# Designing a minibinder against an AraC family protein

The target is an AraC family ligand binding domain-containing protein from an unclassified Hymenobacter.

Target sequence: MKLQFEPIHPTADSSFTLLHYTQVSKADLLWHYHPEYELVYIPRGHGRRHIGQHISRFEDGELVLIGPDLPHLTFSYGQPVGTPFEEIVVQLRGDFLGPDFWERSEMVAIRQLLARSHEGLSFGAATRQAVGPLLRQLLTAPPFARLLLLLQALQQLAQAAPTPDCQPLHAAPGGRASVARNSSA

Starting binder sequence: SREEEFKELAYKYLKENHKDLSEEEINVIVEISPNMFMDYYGVDSLDEKDFDAKDVKDYIDKRVQ

Predicted structure:
Amino acid sequence: MKLQFEPIHPTADSSFTLLHYTQVSKADLLWHYHPEYELVYIPRGHGRRHIGQHISRFEDGELVLIGPDLPHLTFSYGQPVGTPFEEIVVQLRGDFLGPDFWERSEMVAIRQLLARSHEGLSFGAATRQAVGPLLRQLLTAPPFARLLLLLQALQQLAQAAPTPDCQPLHAAPGGRASVARNSSA
Amino acid sequence: SREEEFKELAYKYLKENHKDLSEEEINVIVEISPNMFMDYYGVDSLDEKDFDAKDVKDYIDKRVQ
């Protein structure tokens, strides 16, 4: 399966993309990358996640942040078509609110979160509890409220990022080839 | 081809050593693993990197959790 560039366009009336899937589909199994950050929340579902060099299982409540150009696979494979599965996806350009927005003093934590997202960040139970409801509210919010909810979700993720509730999944390319295999195992 | 060789080694390893994986999961990992391997070593083709059965096994084992 070849790695494919995915062109992404904002949702109507939004400066970012919001997708909602409510069942397993046999539509496009895609090993892909894009310049957009991708936030994935799976309140219901299980399977295997493939993010950069990392392959592991996920269960209900999966919450991951995938940085620009980090290869990843469709999350919904490995289950029969029609299996109960819910996925909420947010995709945003780094400059979707302007080229200097994250440079503002109020945004330092989010800037640091986004800078780490190339690691493929997985969030644990406490963060899922705080962020999951915000991401669900995006689905029914009008455009301005939707933007505020996204910023609130990003801030919650940013507060979790330096804690044990956030774990990097992906090792940087070449990094594991130069390190002894026994160091963290 | 070197890609087919890599995939055959990966499939054999996963089939023998990962009873917890479904056939669909094994096939997907096998299909993407050459691209993952090339990206990890910074090469544009599998011809640019020597590997044997042990190298493929060790590569896959470290990444499938």
């Amino acid at each position: 399966m070849k790695l494919q560039f995915e062109p992404i366009h904002p949702t109507a009336d939004s400066s970012f993309t919001l997708l909602h899937y409510t069942q397993v589909s046999k539509a496009d199994l895609l090993w892909h990358y894009h310049p957009e950050y991708e936030l994935v929340y799976i309140p219901r579902g299980h399977g295997r996640r493939h993010i950069g060099q990392h392959i592991s299982r996920f269960e209900d409540g999966e919450l991951v942040l995938i940085g620009p150009d980090l290869p990843h696979l469709t999350f919904s494979y490995g289950q029969p078509v029609g299996t109960p599965f819910e996925e909420i996806v947010v995709q945003l350009r780094g400059d979707f609110l302007g080229p200097d927005f994250w440079e503002r003093s109020e945004m330092v934590a989010i800037r640091q979160l986004l800078a780490r997202s190339h690691e493929g960040l997985s969030f644990g139970a406490a963060t899922r509890q705080a962020v999951g409801p915000l991401l669900r509210q995006l689905l029914t919010a009008p455009p301005f409220a939707r933007l505020l909810l996204l910023l609130q979700a990003l801030q919650q993720l940013a507060q979790a990022a330096p804690t044990p509730d956030c774990q990097p999944l992906h090792a940087a390319p070449g990094g594991r080839a130069s390190v002894a295999r026994n160091s963290s195992a | 081809s070197r890609e087919e060789e890599f995939k055959e080694l990966a499939y054999k390893y996963l089939k023998e050593n990962h009873k917890d994986l479904s056939e669909e999961e094994i096939n997907v990992i096998v299909e993407i693993s050459p691209n993952m391997f090339m990206d990890y070593y910074g090469v544009d083709s599998l011809d640019e990197k020597d590997f044997d059965a042990k190298d493929v096994k060790d590569y896959i084992d470290k990444r499938v959790q």

All structures and binding effects here are computed rather than measured, so they may be mistaken.

## Design 1: L21Y

Does L21Y make this a better binder? No, it is predicted to make a worse one. The binder's Leu21 sits in a loop against target Arg48. Tyrosine keeps that contact, but the binder shifts: its Asp20 loses a salt bridge to target Arg48, and its Val28 leaves target Leu29. The larger ring may fit poorly, and new hydrogen bonds to target Arg57 and Gln79 apparently do not compensate.

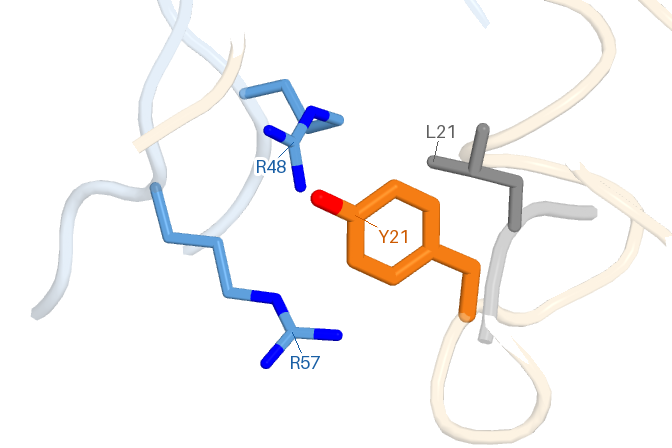
L21Y is shown with the old side chain in gray, the new one in orange, and target Arg48 and Arg57 in blue. The close-ups each come from a single predicted structure, whose polar contacts are dashed; the discussion ignores those that don't recur across predictions.

## Design 2: D39I

In which direction does D39I shift affinity? Upward, according to the prediction. Asp39, in the binder's second helix, only grazes target Gln53. Isolveucine also makes light contact with target Leu3, Pro71 and Arg176 through Ser178, while binder Arg63 settles against Gln53. This partly nonpolar patch probably suits a hydrocarbon better than a carboxylate, which is costly to strip of water. This design becomes the current lead.

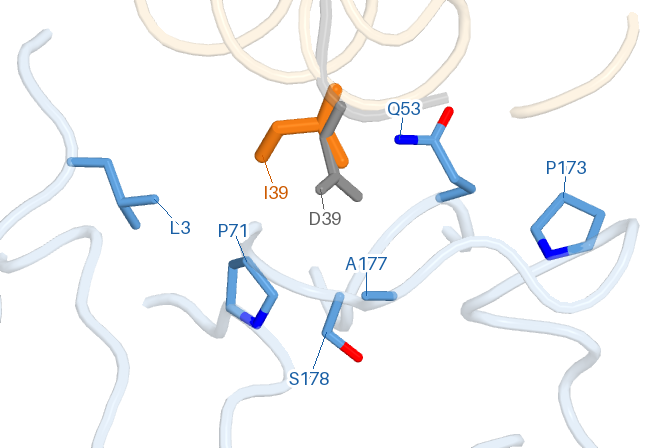
D39I is shown among target Leu3, Gln53, Pro71, Pro173, Ala177 and Ser178.

## Design 3: E25V and Q65N

Would E25V and Q65N make the binder hold the target any differently from the current lead? Yes, more weakly, as modelled. In the second helix, valine cannot keep binder Glu25's salt bridge to target Arg48. At the binder's C-terminus, Asn65 preserves the backbone hydrogen bonds to target Arg48 and Ile55. The lost charge pair is the likelier cause, though neither substitution is tested alone.

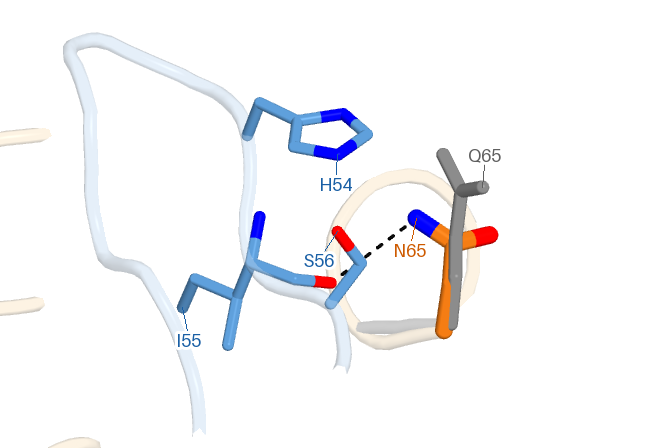
Q65N is shown beside target His54, Ile55 and Ser56.

## Design 4: S33T and I39D

Does a variant with S33T and I39D gain or lose affinity? It loses a great deal of predicted affinity. Binder Ser33 has no lasting contact, and threonine merely brushes target Ile55. Restoring the binder's Asp39 gives up isoleucine's reach across the patch around target Leu3 and Pro71. That agrees with design 2, although Thr33 may add to the loss.

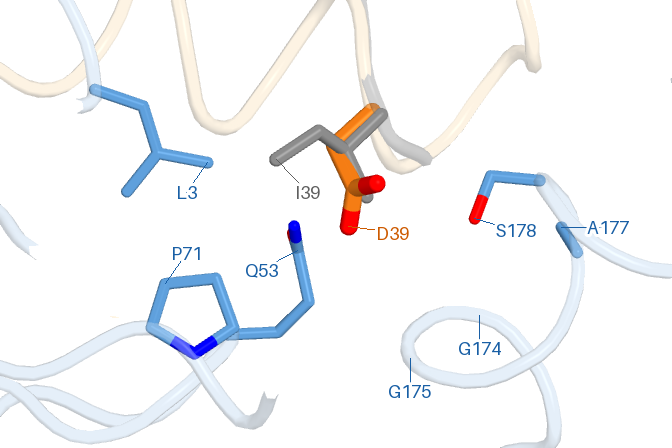
I39D is shown with nearby target residues, including Leu3, Gln53, Pro71 and Ala177.

## Design 5: Y40K and Q65K

If Y40K and Q65K are introduced, is binding predicted to drop? Yes, it is. Tyr40, in the binder's second helix, rests against target Gln53 and Pro173, whereas lysine only skims that region. Binder Lys65 keeps the backbone pairing with target Ile55 but loses the hydrogen bond to target Arg48. Either the missing ring or the altered terminus could be responsible.

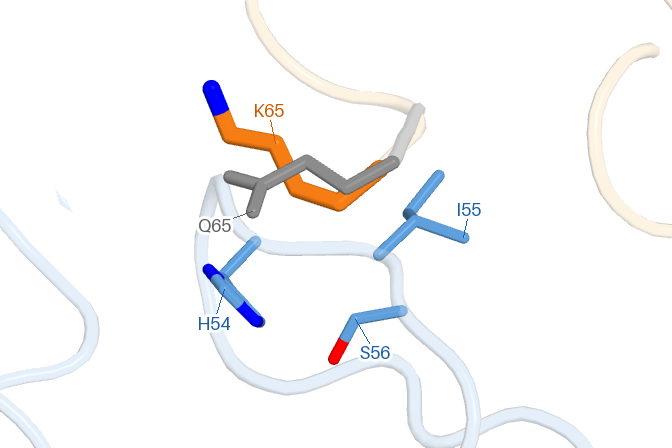
Q65K is shown next to target His54, Ile55 and Ser56.

## Design 6: Y40E

Does Y40E improve the binder? No, the prediction is for a much worse one. Glutamate replaces the snug fit of binder Tyr40 against target Gln53 and Pro173 with glancing contacts to Gln53, Ser178 and Asn182. Because this substitution stands alone, it suggests that the site prefers a broad aromatic surface to a flexible, charged side chain.

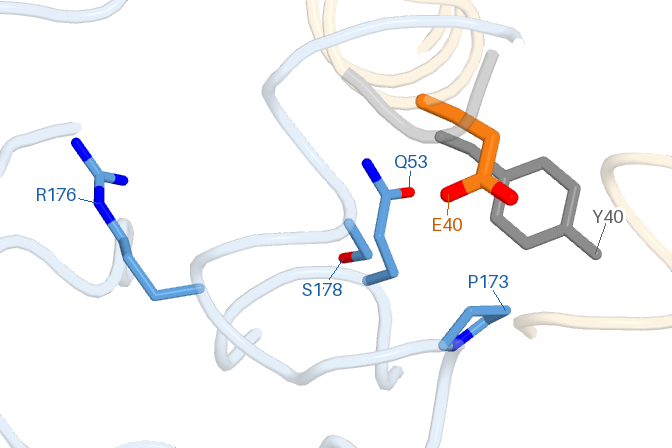
Y40E is shown with target Gln53, Pro173, Arg176 and Ser178.

## Design 7: E24I and S33V

Which way do E24I and S33V move affinity? Upward; it is expected to rise. Both lie in the binder's second helix. Ile24 gives up glutamate's hydrogen bond to the backbone of target Gly78, and Val33, like serine, makes no persistent contact. Elsewhere, binder Glu31 closes against target Met1, and binder Tyr40 gains a backbone hydrogen bond with target Arg176. The substituted residues' own contacts do not explain the gain. Both pass into the current lead, joining D39I.

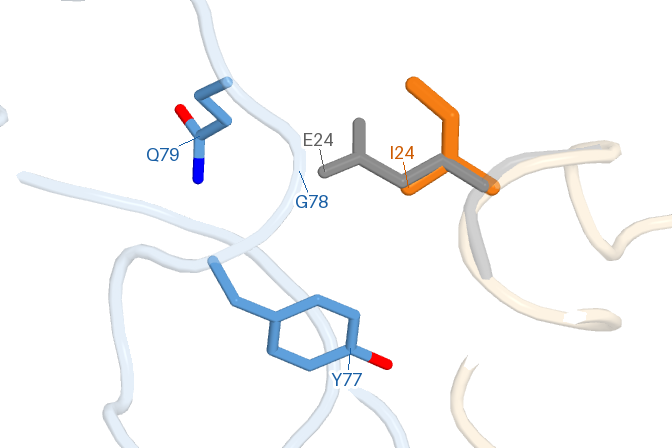
E24I is shown beside target Tyr77, Gly78 and Gln79.

## Design 8: I29T and Y40V

Would I29T and Y40V change how tightly the binder holds on? Yes, its predicted grip weakens. Binder Ile29 lies against target His50 and Ile55, but the smaller, more polar threonine keeps only His50. Binder Val40 still meets target Gln53 but loses tyrosine's contacts with the target loop from Pro173 to Arg176, hydrogen bonds included. Both shortened side chains may leave the surface poorly filled.

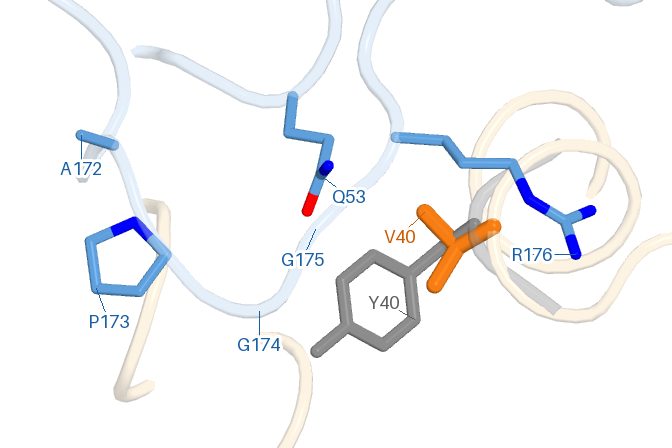
Y40V is shown with target Gln53 and the stretch from Ala172 to Arg176.

## Design 9: I32V and N35S

Is affinity gained or lost with I32V and N35S? It is lost, by the computed comparison. Midway along the second helix, binder Val32 retains isoleucine's contacts with target Met1, Trp31 and Leu73 and adds His50. Binder Ser35, like asparagine, hydrogen bonds to Trp31. These local contacts do not account for the decline, which may reflect loosening elsewhere, at target Leu29, Tyr77 and the Met1 backbone.

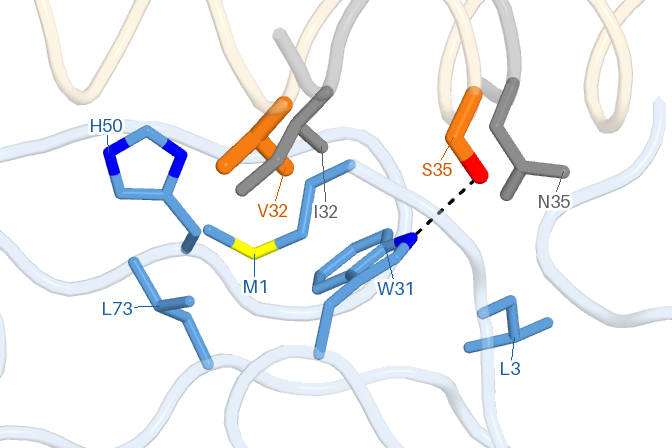
I32V and N35S are shown among target Met1, Leu3, Trp31, His50 and Leu73.

## Design 10: K49I

Suppose K49I is made: is binding expected to fall? Yes, a fall is predicted. Lys49, in a binder loop, has no stable partner on the target. Isoleucine meets target Val179, and the loop forms hydrogen bonds to target Asn182. Meanwhile, binder Glu25 parts from target Tyr77, and binder Ile39 from target Arg176. Engaging the target's probably flexible tail may not repay the disturbance to the main interface.

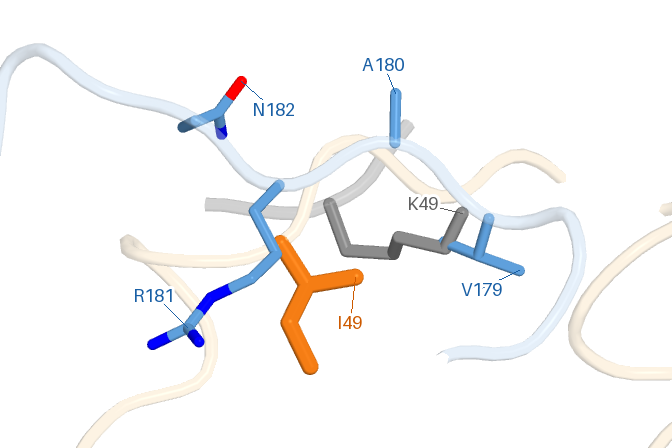
K49I is shown near target Val179, Ala180, Arg181 and Asn182.

## Design 11: R63E and V64Q

Do R63E and V64Q make a better binder? No, a far worse one is predicted. In the current lead, Arg63 of the third helix hydrogen bonds to target Gln53 and pairs its backbone with target Ile55, which binder Val64 also covers. The variant cannot be placed reliably on the target, so its contacts are unknown. The charge reversal, the loss of a nonpolar side chain, or both may undo this anchor.

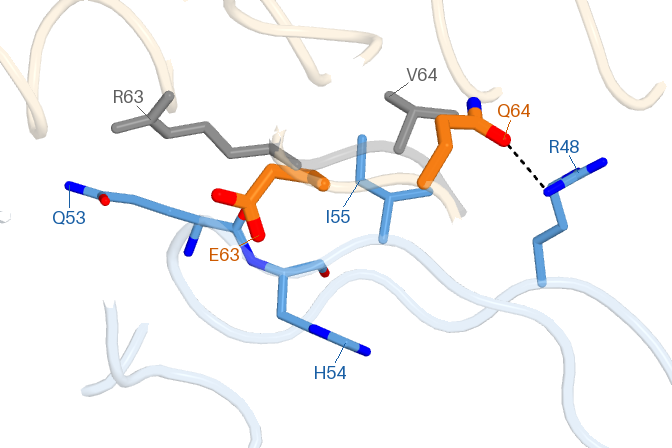
R63E and V64Q are shown with target Arg48, Gln53, His54 and Ile55.

## Design 12: E31K and M36I

Where do E31K and M36I send affinity? Sharply downward, in the prediction. Binder Lys31 keeps the backbone pairing with target Met1 but loses glutamate's side-chain hydrogen bond to it. Binder Ile36 still meets target Trp31 and Gln53, but lacks methionine's contact with target Ile55 and backbone hydrogen bond to Gln53. A positive charge may be unwelcome at the target's N-terminus, and a branched side chain may lack methionine's reach; their effects cannot be separated.

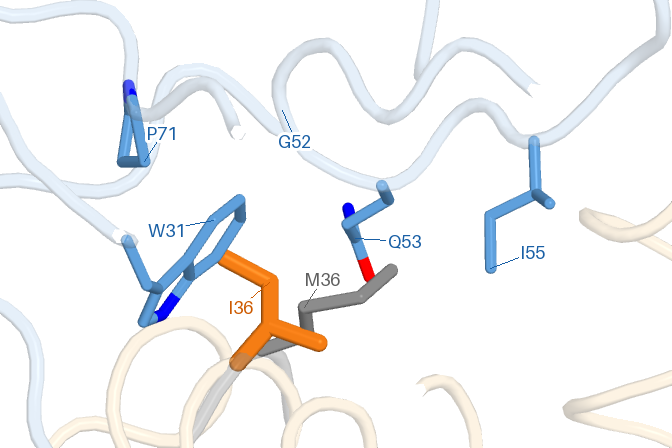
M36I is shown among target Trp31, Gly52, Gln53, Ile55 and Pro71.

## Design 13: L21K

Would the L21K variant bind any differently from the current lead? Yes, it is modelled as binding more weakly. Binder Lys21 lies against target Arg48 as leucine does, but brings a positive charge close to it. As with tyrosine here, binder Asp20 loses its salt bridge to Arg48 and bonds to target Arg57. Both results suggest that compact, neutral leucine suits this loop better.

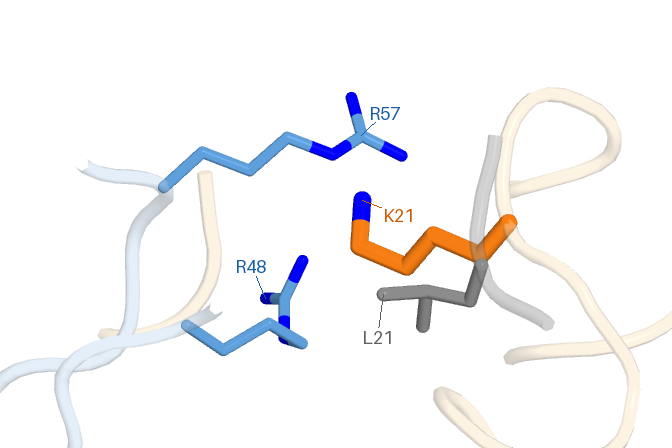
L21K is shown beside target Arg48 and Arg57.

## Design 14: H18R and Y59F

Does the binder gain or lose affinity with H18R and Y59F? It is predicted to gain. Binder His18, a loop residue with no regular contact, becomes an arginine near the like-charged target Arg48. In the third helix, binder Phe59 lacks the hydroxyl that bonds to target Gln53. Binder Asp20 also loses its salt bridge, so that loss alone need not be harmful. The contacts leave this improvement unexplained, and neither substitution can take sole credit. Both join the current lead.

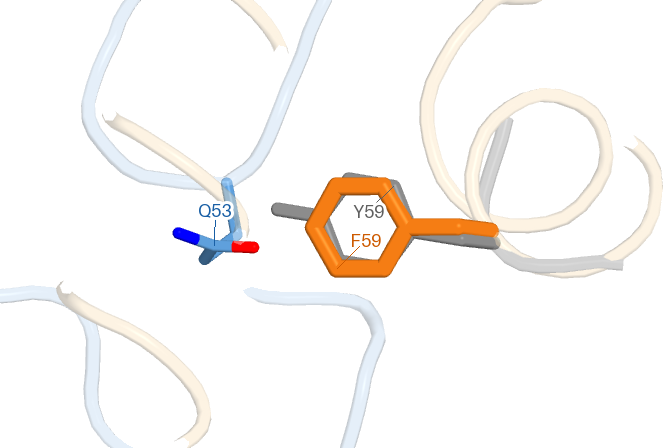
Y59F is shown next to target Gln53.

## Design 15: E31R and Q65F

With E31R and Q65F in place, is binding predicted to drop? Yes, and steeply. Binder Arg31, like lysine earlier, loses the side-chain hydrogen bond to target Met1. Binder Phe65 leans on target Ile55 but gives up the backbone bonds to it and to Arg48, while binder Arg63 loses its hydrogen bonds to target Gln53 and Ile55. The bulky ring may pry the C-terminus off the target strand, though either substitution could contribute.

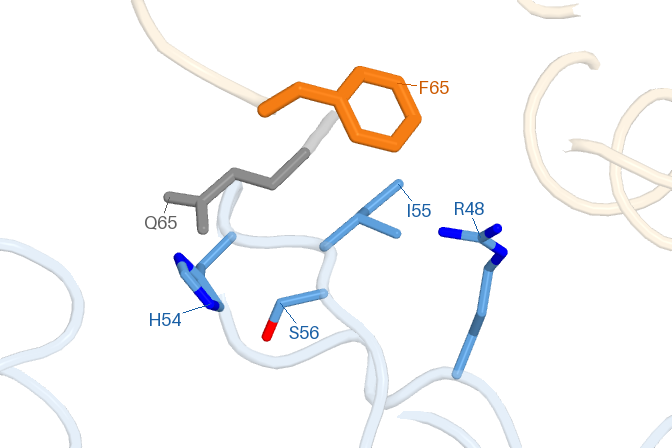
Q65F is shown with target Arg48, His54, Ile55 and Ser56.

## Design 16: M36Y and Y40M

Do M36Y and Y40M yield a better binder? No, the computed result is much worse. Binder Tyr36 reaches target Gly52 and Pro71 but loses methionine's contact with Ile55. Binder Met40 only brushes target Gln53, abandoning tyrosine's hold on the target loop from Ala172 to Arg176, and the binder changes position. Crowding at one site and a gap at the other may both play a part.

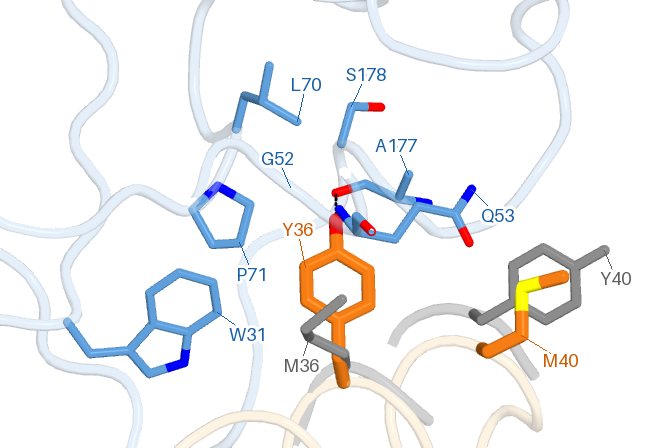
M36Y and Y40M are shown with target residues including Trp31, Gly52, Gln53, Pro71 and Ala177.

## What does this target want from a binder?

Design 14 is the best overall. It carries H18R, E24I, S33V, D39I and Y59F, and is predicted to bind far better than the starting design, with a confidently modelled interface.

Final binder sequence: SREEEFKELAYKYLKENRKDLSEIEINVIVEIVPNMFMIYYGVDSLDEKDFDAKDVKDFIDKRVQ

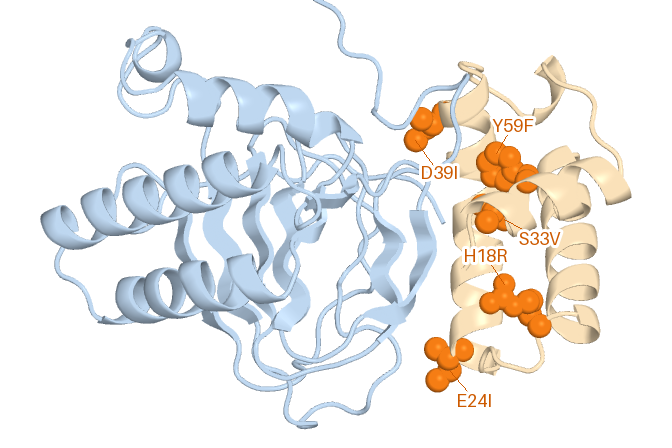
The final complex is shown with the target in pale blue, the binder in pale orange, and the side chains that differ from the start as orange spheres.

The predictions favor a largely nonpolar face on the binder's second helix: Val28, Ile29, Ile32 and Met36 cover the target surface around Leu29, Trp31 and Ile55, with binder Asn35 hydrogen bonding to Trp31. Single substitutions give the clearest preferences in the binder: isoleucine over aspartate at 39, tyrosine over glutamate at 40, and leucine over tyrosine or lysine at 21. Every design that replaces Tyr40 fares worse.

Paired substitutions more tentatively support keeping the binder's polar anchors: acidic Glu25 opposite target Arg48, acidic Glu31 at target Met1, and the Arg63, Val64 and Gln65 segment along the target's Ile55 strand. The favored pairs E24I with S33V and H18R with Y59F are best kept together, since their contacts do not reveal why they help.

The predictions argue against charged side chains at binder positions 39 and 40 and, less certainly, against a positive charge at 31, a branched or aromatic residue at 36, and a bulky ring at 65. They favor preserving the central interface over reaching for extra contacts on the target's tail.